# Side-chain preferences of a minibinder against ComFC

A phenylalanine set in a loop, near an isoleucine, marks the site examined here on ComFC, a predicted amidophosphoribosyltransferase from Brachyspira.

Target sequence, possibly a single domain: MNNSFTAYKKFSIENISITSLGDLDKELGDELRAFKKNSINFPIKITEKIKNYYSDYVKTNNKKFDIIIYVPSNKNNGVMDFFADYISKEFNIEKYELLKIKKDIKEQKFLETLKERSENIKDAFEIMNYEKLKNKNILLIDDVYASGETIKEIIKIFKRFDFNYNLEILVFCYRNHIFK

Starting 64-residue minibinder: QSALVFLEYVLRNMSDEKILERQLKRLKDDDDDDDDDDDDDDAALKAIIKEILRRFLKILRAAR

In silico complex, binder last:
């Protein structure tokens, strides 16, 4: 297996680590878009980078993830389900569908301002069956980070919990986006 | 080649009924494809993969 890994971007929000694998506007983003458009295109580059990310995580932290959760898609197009299934089987990590969309939201890419994007996503998520999270080392996955409003909203939910957990967030593609 | 890797993924997971069901549903739930299938090879290969998924599901359900 490939042992080297370099994050595209790595940063923290409220002490929760966020790692990205590649630029949305380059070859990794091209692969993600192709997979979303044609469902028989296996995302070779993304899954290879996921494997390298996890191998590095285990080596660096001397521990594995206990559970994987994922950000649901408003379109329910099966993309995040595929990646969660892949990671779960590849690394023997228990997968849960705990994040749910509780209100009607618009696709973020059609919203022009940061205020519109923030208001669209505010209070849009809930975590079901949160007993599964207690004392767990948790991987949360999502496909794209741009303005980050989705991830920030989910972090707010996690910060309200009064129990112990570790949370790492992996996004496949990142875009440095400037909003008015 | 990515379609062959996808077929390999299906074969590797052929004993996992839920994965096969999710993939078959994802491939079937295709609202826009009736009028934009310009690549005959992709359409034919997609049909083959869907049939393989159906057959594995049938075998798994009969073996229970």
């Amino acid at each position: 297996m490939n042992n080297s890994f370099t994050a595209y971007k790595k940063f923290s929000i409220e002490n929760i680590s966020i790692t990205s694998l590649g630029d949305l506007d380059k070859e990794l983003g091209d692969e993600l878009r192709a997979f979303k458009k044609n469902s028989i295109n296996f995302p070779i580059k993304i899954t290879e980078k996921i494997k390298n990310y996890y191998s590095d995580y285990v080596k660096t932290n001397n521990k594995k993830f206990d559970i994987i959760i994922y950000v649901p898609s408003n379109k329910n197009n099966g993309v995040m389900d595929f990646f969660a299934d892949y990671i779960s089987k590849e690394f023997n990590i228990e997968k849960y569908e705990l994040l749910k969309i509780k209100k009607d939201i618009k696709e973020q890419k059609f919203l022009e301002t940061l205020k519109e994007r923030s208001e669209n996503i505010k209070d849009a998520f809930e975590i079901m069956n949160y007993e599964k999270l207690k004392n767990k080392n948790i991987l949360l996955i999502d496909d794209v980070y741009a303005s980050g409003e989705t991830i920030k909203e989910i972090i707010k939910i996690f910060k309200r919990f009064d129990f112990n957990y570790n949370l790492e967030i992996l996004v496949f593609c990142y875009r440095n986006h400037i909003f008015k | 080649q990515s379609a062959l890797v996808f077929l390999e993924y299906v074969l590797r997971n052929m004993s996992d009924e839920k994965i096969l069901e999710r993939q078959l549903k994802r491939l079937k739930d295709d609202d826009d494809d009736d009028d934009d299938d310009d690549d005959d090879d992709d359409a034919a290969l997609k049909a083959i993969i869907k049939e393989i998924l159906r057959r594995f599901l049938k075998i798994l359900r009969a073996a229970r």

All structures and binding outcomes here are computational estimates, and none has been measured. Each mutant is made from and compared with the working design, the best so far, and its swaps carry forward only where stated. Swapped residues are always the binder's, and the partners they contact are the target's.

## Helix 1 and the target loop

The first mutant combines Ala3→Ser and Val5→Ala. Ala3 grazes target Ile40, while Val5 rests against Phe42 and Ile44. The pair is predicted to boost binding and enters the working design. Ser3 settles against Ile40, and Ala5 keeps both partners. Binder Arg26 trades a hydrogen bond to the Ser39 backbone for bonds to those of Phe35 and Asn77, while binder Ser2 loses its hydrogen bonds. A small repositioning of the binder may underlie the gain.

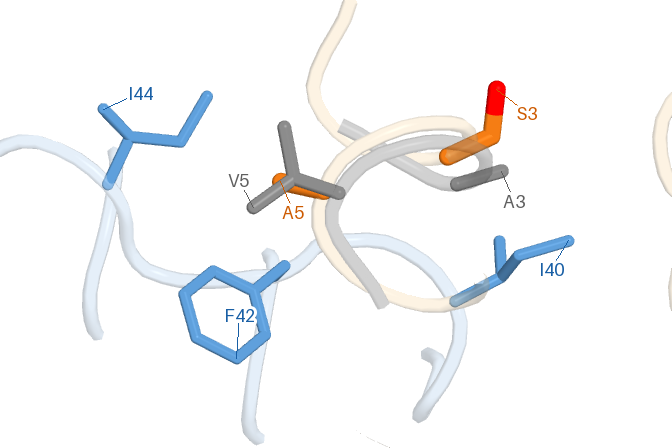
Ala3→Ser and Val5→Ala beside target Ile40, Phe42 and Ile44, with old side chains gray, new ones orange and target residues blue. Throughout, dashed lines are the polar contacts of just the one model drawn; the discussion ignores those that don't recur across predictions.

## The charged contacts and the aromatic patch

Asp16→Phe and Arg26→Lys alter a loop residue salt-bridged to target Lys89 and a helix 2 arginine lying against Phe35, Ser39 and Gly78. Binding is predicted to diminish sharply, and no reliable pose emerges. Phenylalanine cannot form the salt bridge, and lysine may not reproduce arginine's spread of hydrogen bonds to the target backbone.

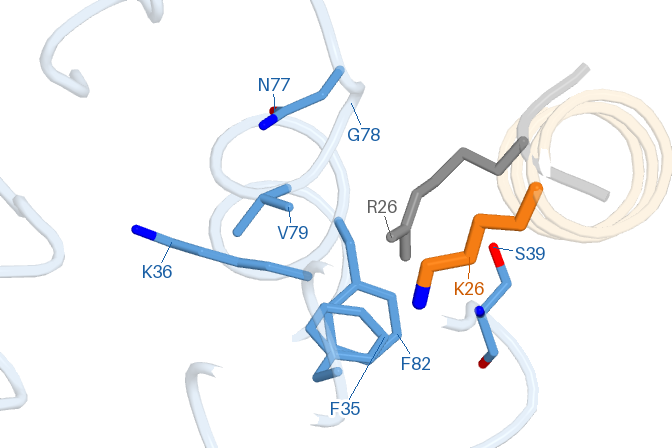
Arg26→Lys, overlaid on the earlier pose, near target Phe35, Ser39, Asn77 and Gly78.

The next mutant carries Arg22→Met, Asp37→Thr and Asp42→Thr. Arg22 pairs with target Asp85, close to the like charge of Lys95; Asp37 pairs with Lys37; and Asp42 brushes Asn38 and Ile40. These swaps are predicted to diminish binding greatly. The binder's placement is uncertain, but lost salt bridges plausibly outweigh any relief of repulsion.

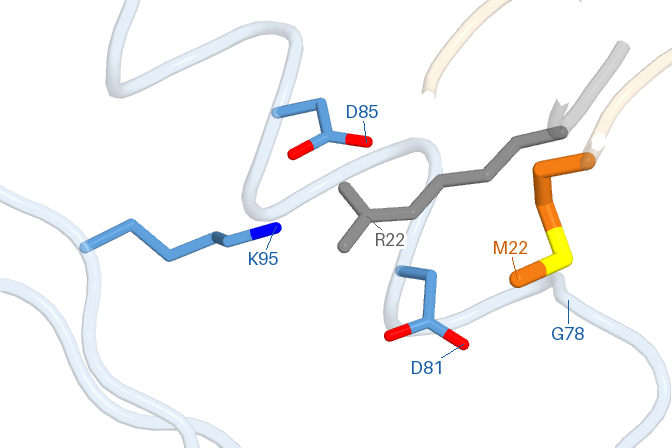
Arg22→Met near target Asp81, Asp85 and Lys95.

Asn13→Leu and Asp16→Glu both lie by target Lys89, which Asn13 skims and Asp16 holds in a salt bridge. Predicted binding diminishes steeply, leaving no dependable model of the contacts. Glutamate preserves the charge, so either its extra length or the nonpolar leucine may be responsible.

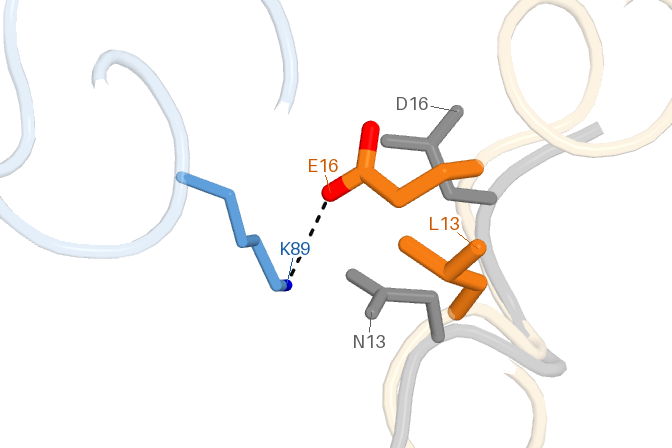
Asn13→Leu and Asp16→Glu beside target Lys89.

Phe6→Tyr, Arg26→Thr, Leu27→Tyr and Lys46→Glu span the binder's helices. Phe6 sits against target Ile40 and Phe42, Arg26 bonds to the target backbone, Leu27 grazes Ser39, and Lys46 bonds to Asn38 while leaning on Ile40. The set is predicted to diminish binding severely. With no trustworthy pose, the cause is open, although threonine's short reach and a hydroxyl added to a nonpolar contact are candidates.

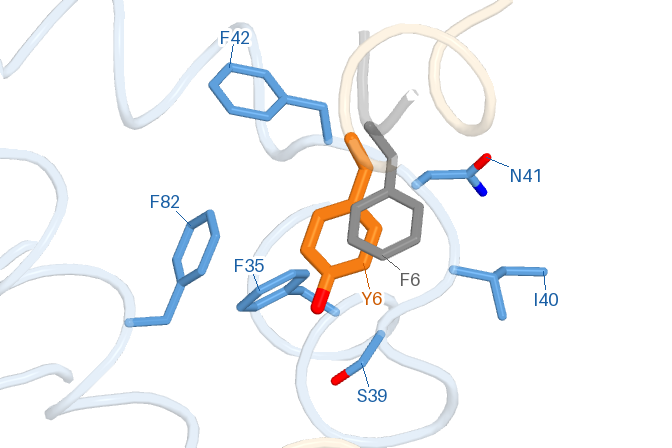
Phe6→Tyr among target Ile40, Phe42 and Phe82.

Another mutant joins Ser3→His, Asp16→Glu, Arg26→Ser and Asp35→Trp. The original residues meet, respectively, target Ile40, Lys89, the Phe35 and Asn77 backbones and, faintly, Lys37. Computed binding is greatly diminished, and the complex cannot be modelled with confidence. Serine is probably too short to replace arginine, though the other swaps may contribute.

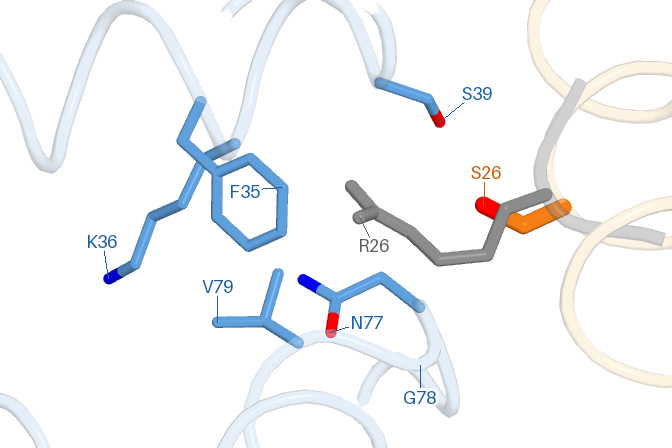
Arg26→Ser, overlaid on the earlier pose, near target Phe35, Ser39 and Asn77.

Arg22→Phe and Arg26→Glu replace the arginines that engage target Asp85 and the Phe35 and Asn77 backbones. Together they are predicted to diminish binding drastically. No clear pose results, but chemistry suggests a reason: phenylalanine cannot pair with a carboxylate, and glutamate cannot donate hydrogen bonds to backbone carbonyls.

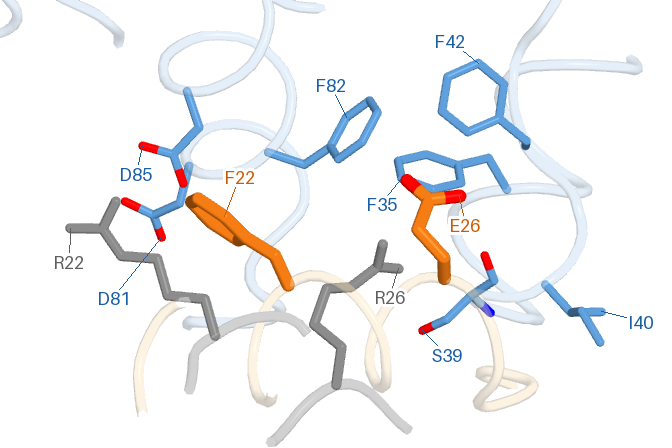
Arg22→Phe and Arg26→Glu, overlaid on the earlier pose, near target Phe35, Ser39 and Asp85.

Ala5→Val, Tyr9→Gly, Arg12→Gln and Asp38→Glu come together. Ala5 contacts target Phe42 and Ile44, Tyr9 nestles among Phe42, Phe82 and Tyr86, Arg12 brushes Glu90, and Asp38 bonds to Asn38. This mutant is predicted to diminish binding heavily and has no dependable placement. Glycine is the likeliest cause, since it removes an aromatic ring and tends to destabilize helices, but it is not tested alone.

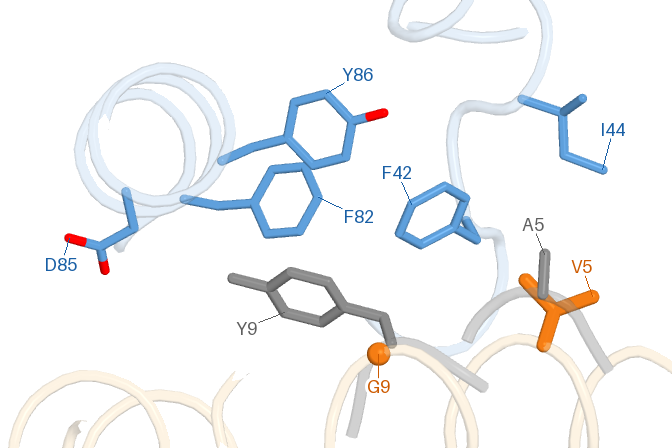
Tyr9→Gly and Ala5→Val, overlaid on the earlier pose, near target Phe42, Ile44, Phe82 and Tyr86.

## Around target Ser39 and Ile40

Leu27→Met and Asp35→Leu change residues in glancing contact with target Ser39 and Lys37, respectively. Predicted binding is essentially unchanged, and the working design stands. Met27 still grazes Ser39, Leu35 finds no steady partner, and binder Arg22 loses its close packing against Asp85. Both swapped positions seem peripheral in this pose.

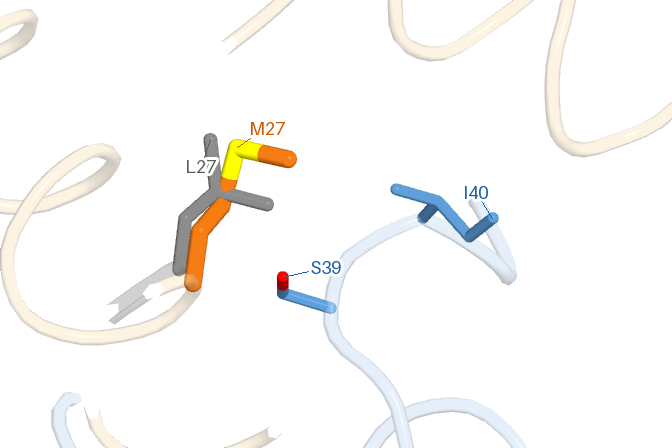
Leu27→Met beside target Ser39 and Ile40.

With Gln23→Phe and Arg26→Tyr, aromatic rings replace a glutamine that skims target Phe82 and the arginine bonded to the Phe35 and Asn77 backbones. The prediction is for strongly diminished binding, without a credible pose. A rigid, neutral ring may fit poorly where flexible arginine reaches the backbone.

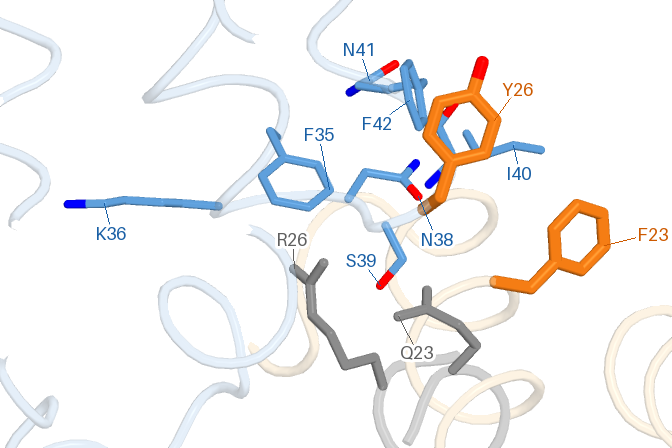
Gln23→Phe and Arg26→Tyr, overlaid on the earlier pose, near target Phe35, Ser39 and Phe42.

Ser2→Val and Asp35→His affect a serine lying against target Asn41 and Phe42 and an aspartate that just reaches Lys37. They are predicted to diminish binding. Val2 retains Asn41 but loses Phe42, and His35 makes no lasting contact. Branched valine may sit less well against the target loop.

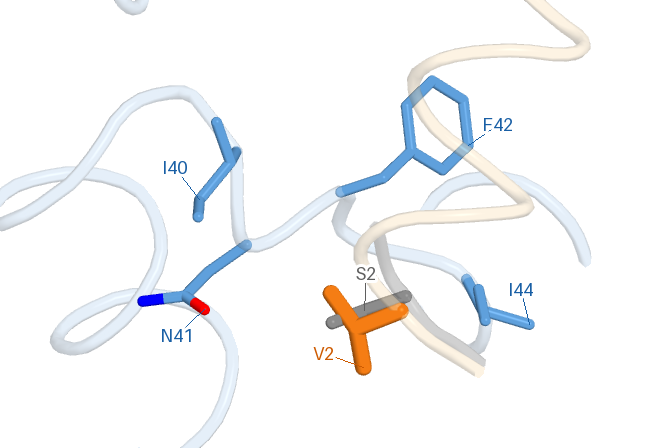
Ser2→Val beside target Asn41 and Phe42.

Phe6→Leu, Leu27→Phe and Lys46→Glu surround target Ile40. Phe6 contacts it and Phe42, Lys46 contacts it and Asn38, and Leu27 brushes neighboring Ser39. Modelled binding diminishes by a wide margin, and the pose is unresolved. Leucine may cover the loop less fully than phenylalanine, while Glu46 adds negative charge near the binder's long aspartate stretch.

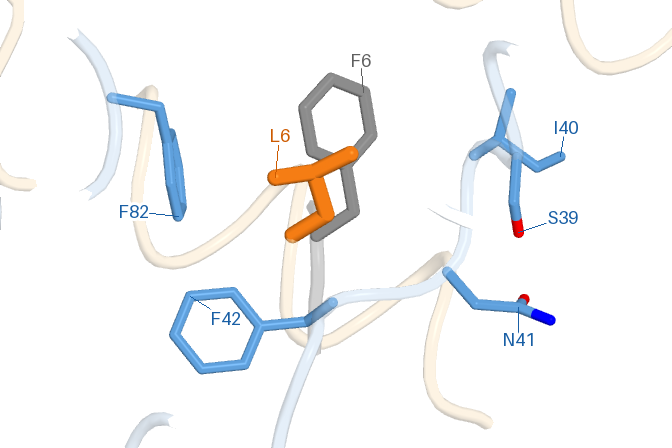
Phe6→Leu among target Ile40, Phe42 and Phe82.

Phe6→Met, Asp16→Ile and Arg22→His change the ring against target Ile40 and Phe42 and the salt-bridge partners of Lys89 and Asp85. The combination is predicted to diminish binding sharply. Its contacts cannot be assigned reliably, but losing both aromatic packing and charge pairing could account for the result.

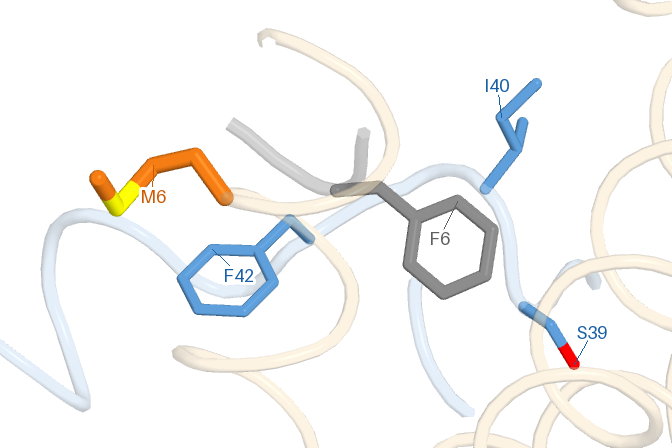
Phe6→Met, overlaid on the earlier pose, beside target Ser39, Ile40 and Phe42.

## The interface rim and the binder's N-terminus

Asp29→Lys, Asp42→Thr and Glu51→Ala each remove an acidic side chain. Only Asp42 touches the target, lightly, at Asn38 and Ile40. This mutant is predicted to boost binding and becomes the working design. Lys29 hydrogen-bonds to the backbones of target Lys75 and Asn76, Thr42 keeps the light contacts, and Ala51 makes none. The new bonds may help, but so may reduced repulsion within a very acidic binder.

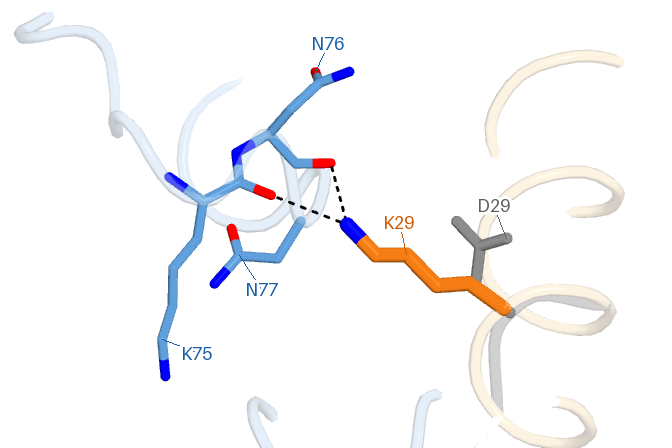
Asp29→Lys near target Lys75, Asn76 and Asn77.

Ser2→Pro and Leu27→Ile involve the serine against target Asn41 and Phe42 and a leucine now resting on Ser39. A boost in binding is predicted, and both swaps are kept. Pro2 meets Asn41 and Ile44 and forms a main-chain hydrogen bond with Phe42, while binder Ile27 and Ile49 close against Ile40. Proline often suits a helix's first turn, and fuller enclosure of Ile40 may also contribute.

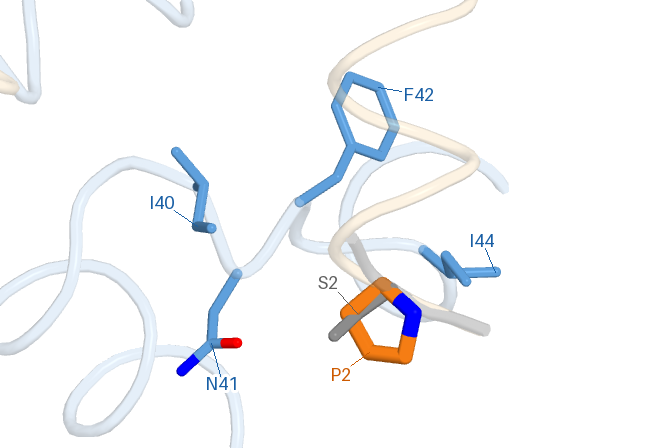
Ser2→Pro beside target Asn41, Phe42 and Ile44.

Gln1→Asn and Arg12→Lys change a residue grazing target Ile44 and one now salt-bridged to Glu90. Binding is predicted to stay about level, and neither swap is adopted. Both contacts persist, suggesting that either positive side chain serves at position 12.

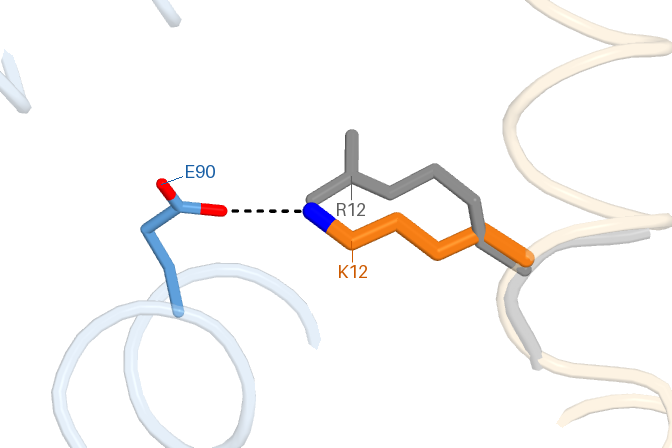
Arg12→Lys beside target Glu90.

Gln1→Ser, Met14→Ala, Lys29→Gly and Leu53→Ile are made together. Gln1 skims target Ile44, Lys29 bonds to the Asn76 backbone, and the others lack steady target partners. The swaps are predicted to boost binding and are carried forward. Ser1 still skims Ile44, the other new residues make no stable contact, and binder Arg26 regains its bond to the Ser39 backbone. Binder Asp30 and Lys46 both release Asn38. These contacts do not clearly explain the gain, but the Lys29 hydrogen bond appears dispensable.

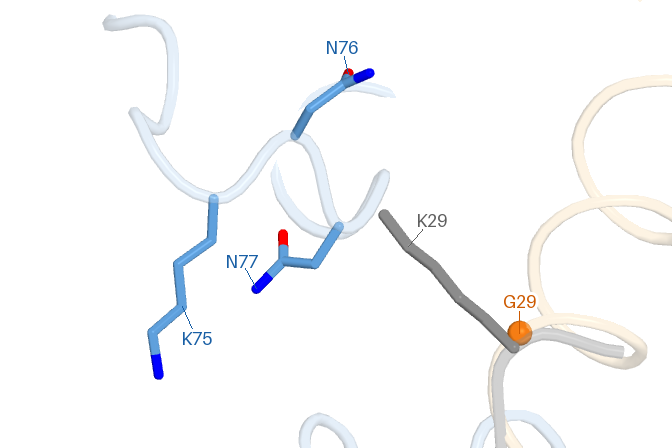
Lys29→Gly near target Lys75, Asn76 and Asn77.

## The interface as a whole

This last mutant is the best overall, with a confidently modelled interface and predicted binding far above that of the starting design.

Final sequence: SPSLAFLEYVLRNASDEKILERQLKRIKGDDDDDDDDDDDDTAALKAIIKAIIRRFLKILRAAR

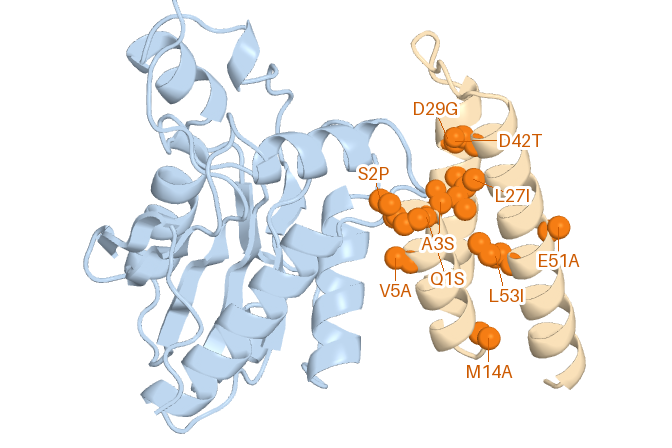
The final complex, with the target pale blue, the binder pale orange and side chains that differ from the start as orange spheres.

The predictions favor nonpolar cover for the target's Ile40 and Phe42 loop. Binder Phe6 spans both residues, Tyr9 links Phe42 to Phe82 and Tyr86, and Ile27, Lys46 and Ile49 gather around Ile40. Compact residues suit the start of helix 1, where Pro2 and Ala5 meet target Ile44.

Around this patch, the favored binder has Arg26 reaching the target backbone and Asp30 bonding to Ser39. Its Asp16, Arg22 and Asp37 complement the charges of target Lys89, Asp85 and Lys37, respectively. Binder positions 1 and 29 accept varied side chains.

The predictions argue against replacing binder Phe6, Tyr9, Asp16, Arg22 or Arg26, even with similar residues, and against making Lys46 acidic. Every mutant with such a change shows greatly diminished computed binding, although each also carries other swaps, so the importance of any single position remains an inference.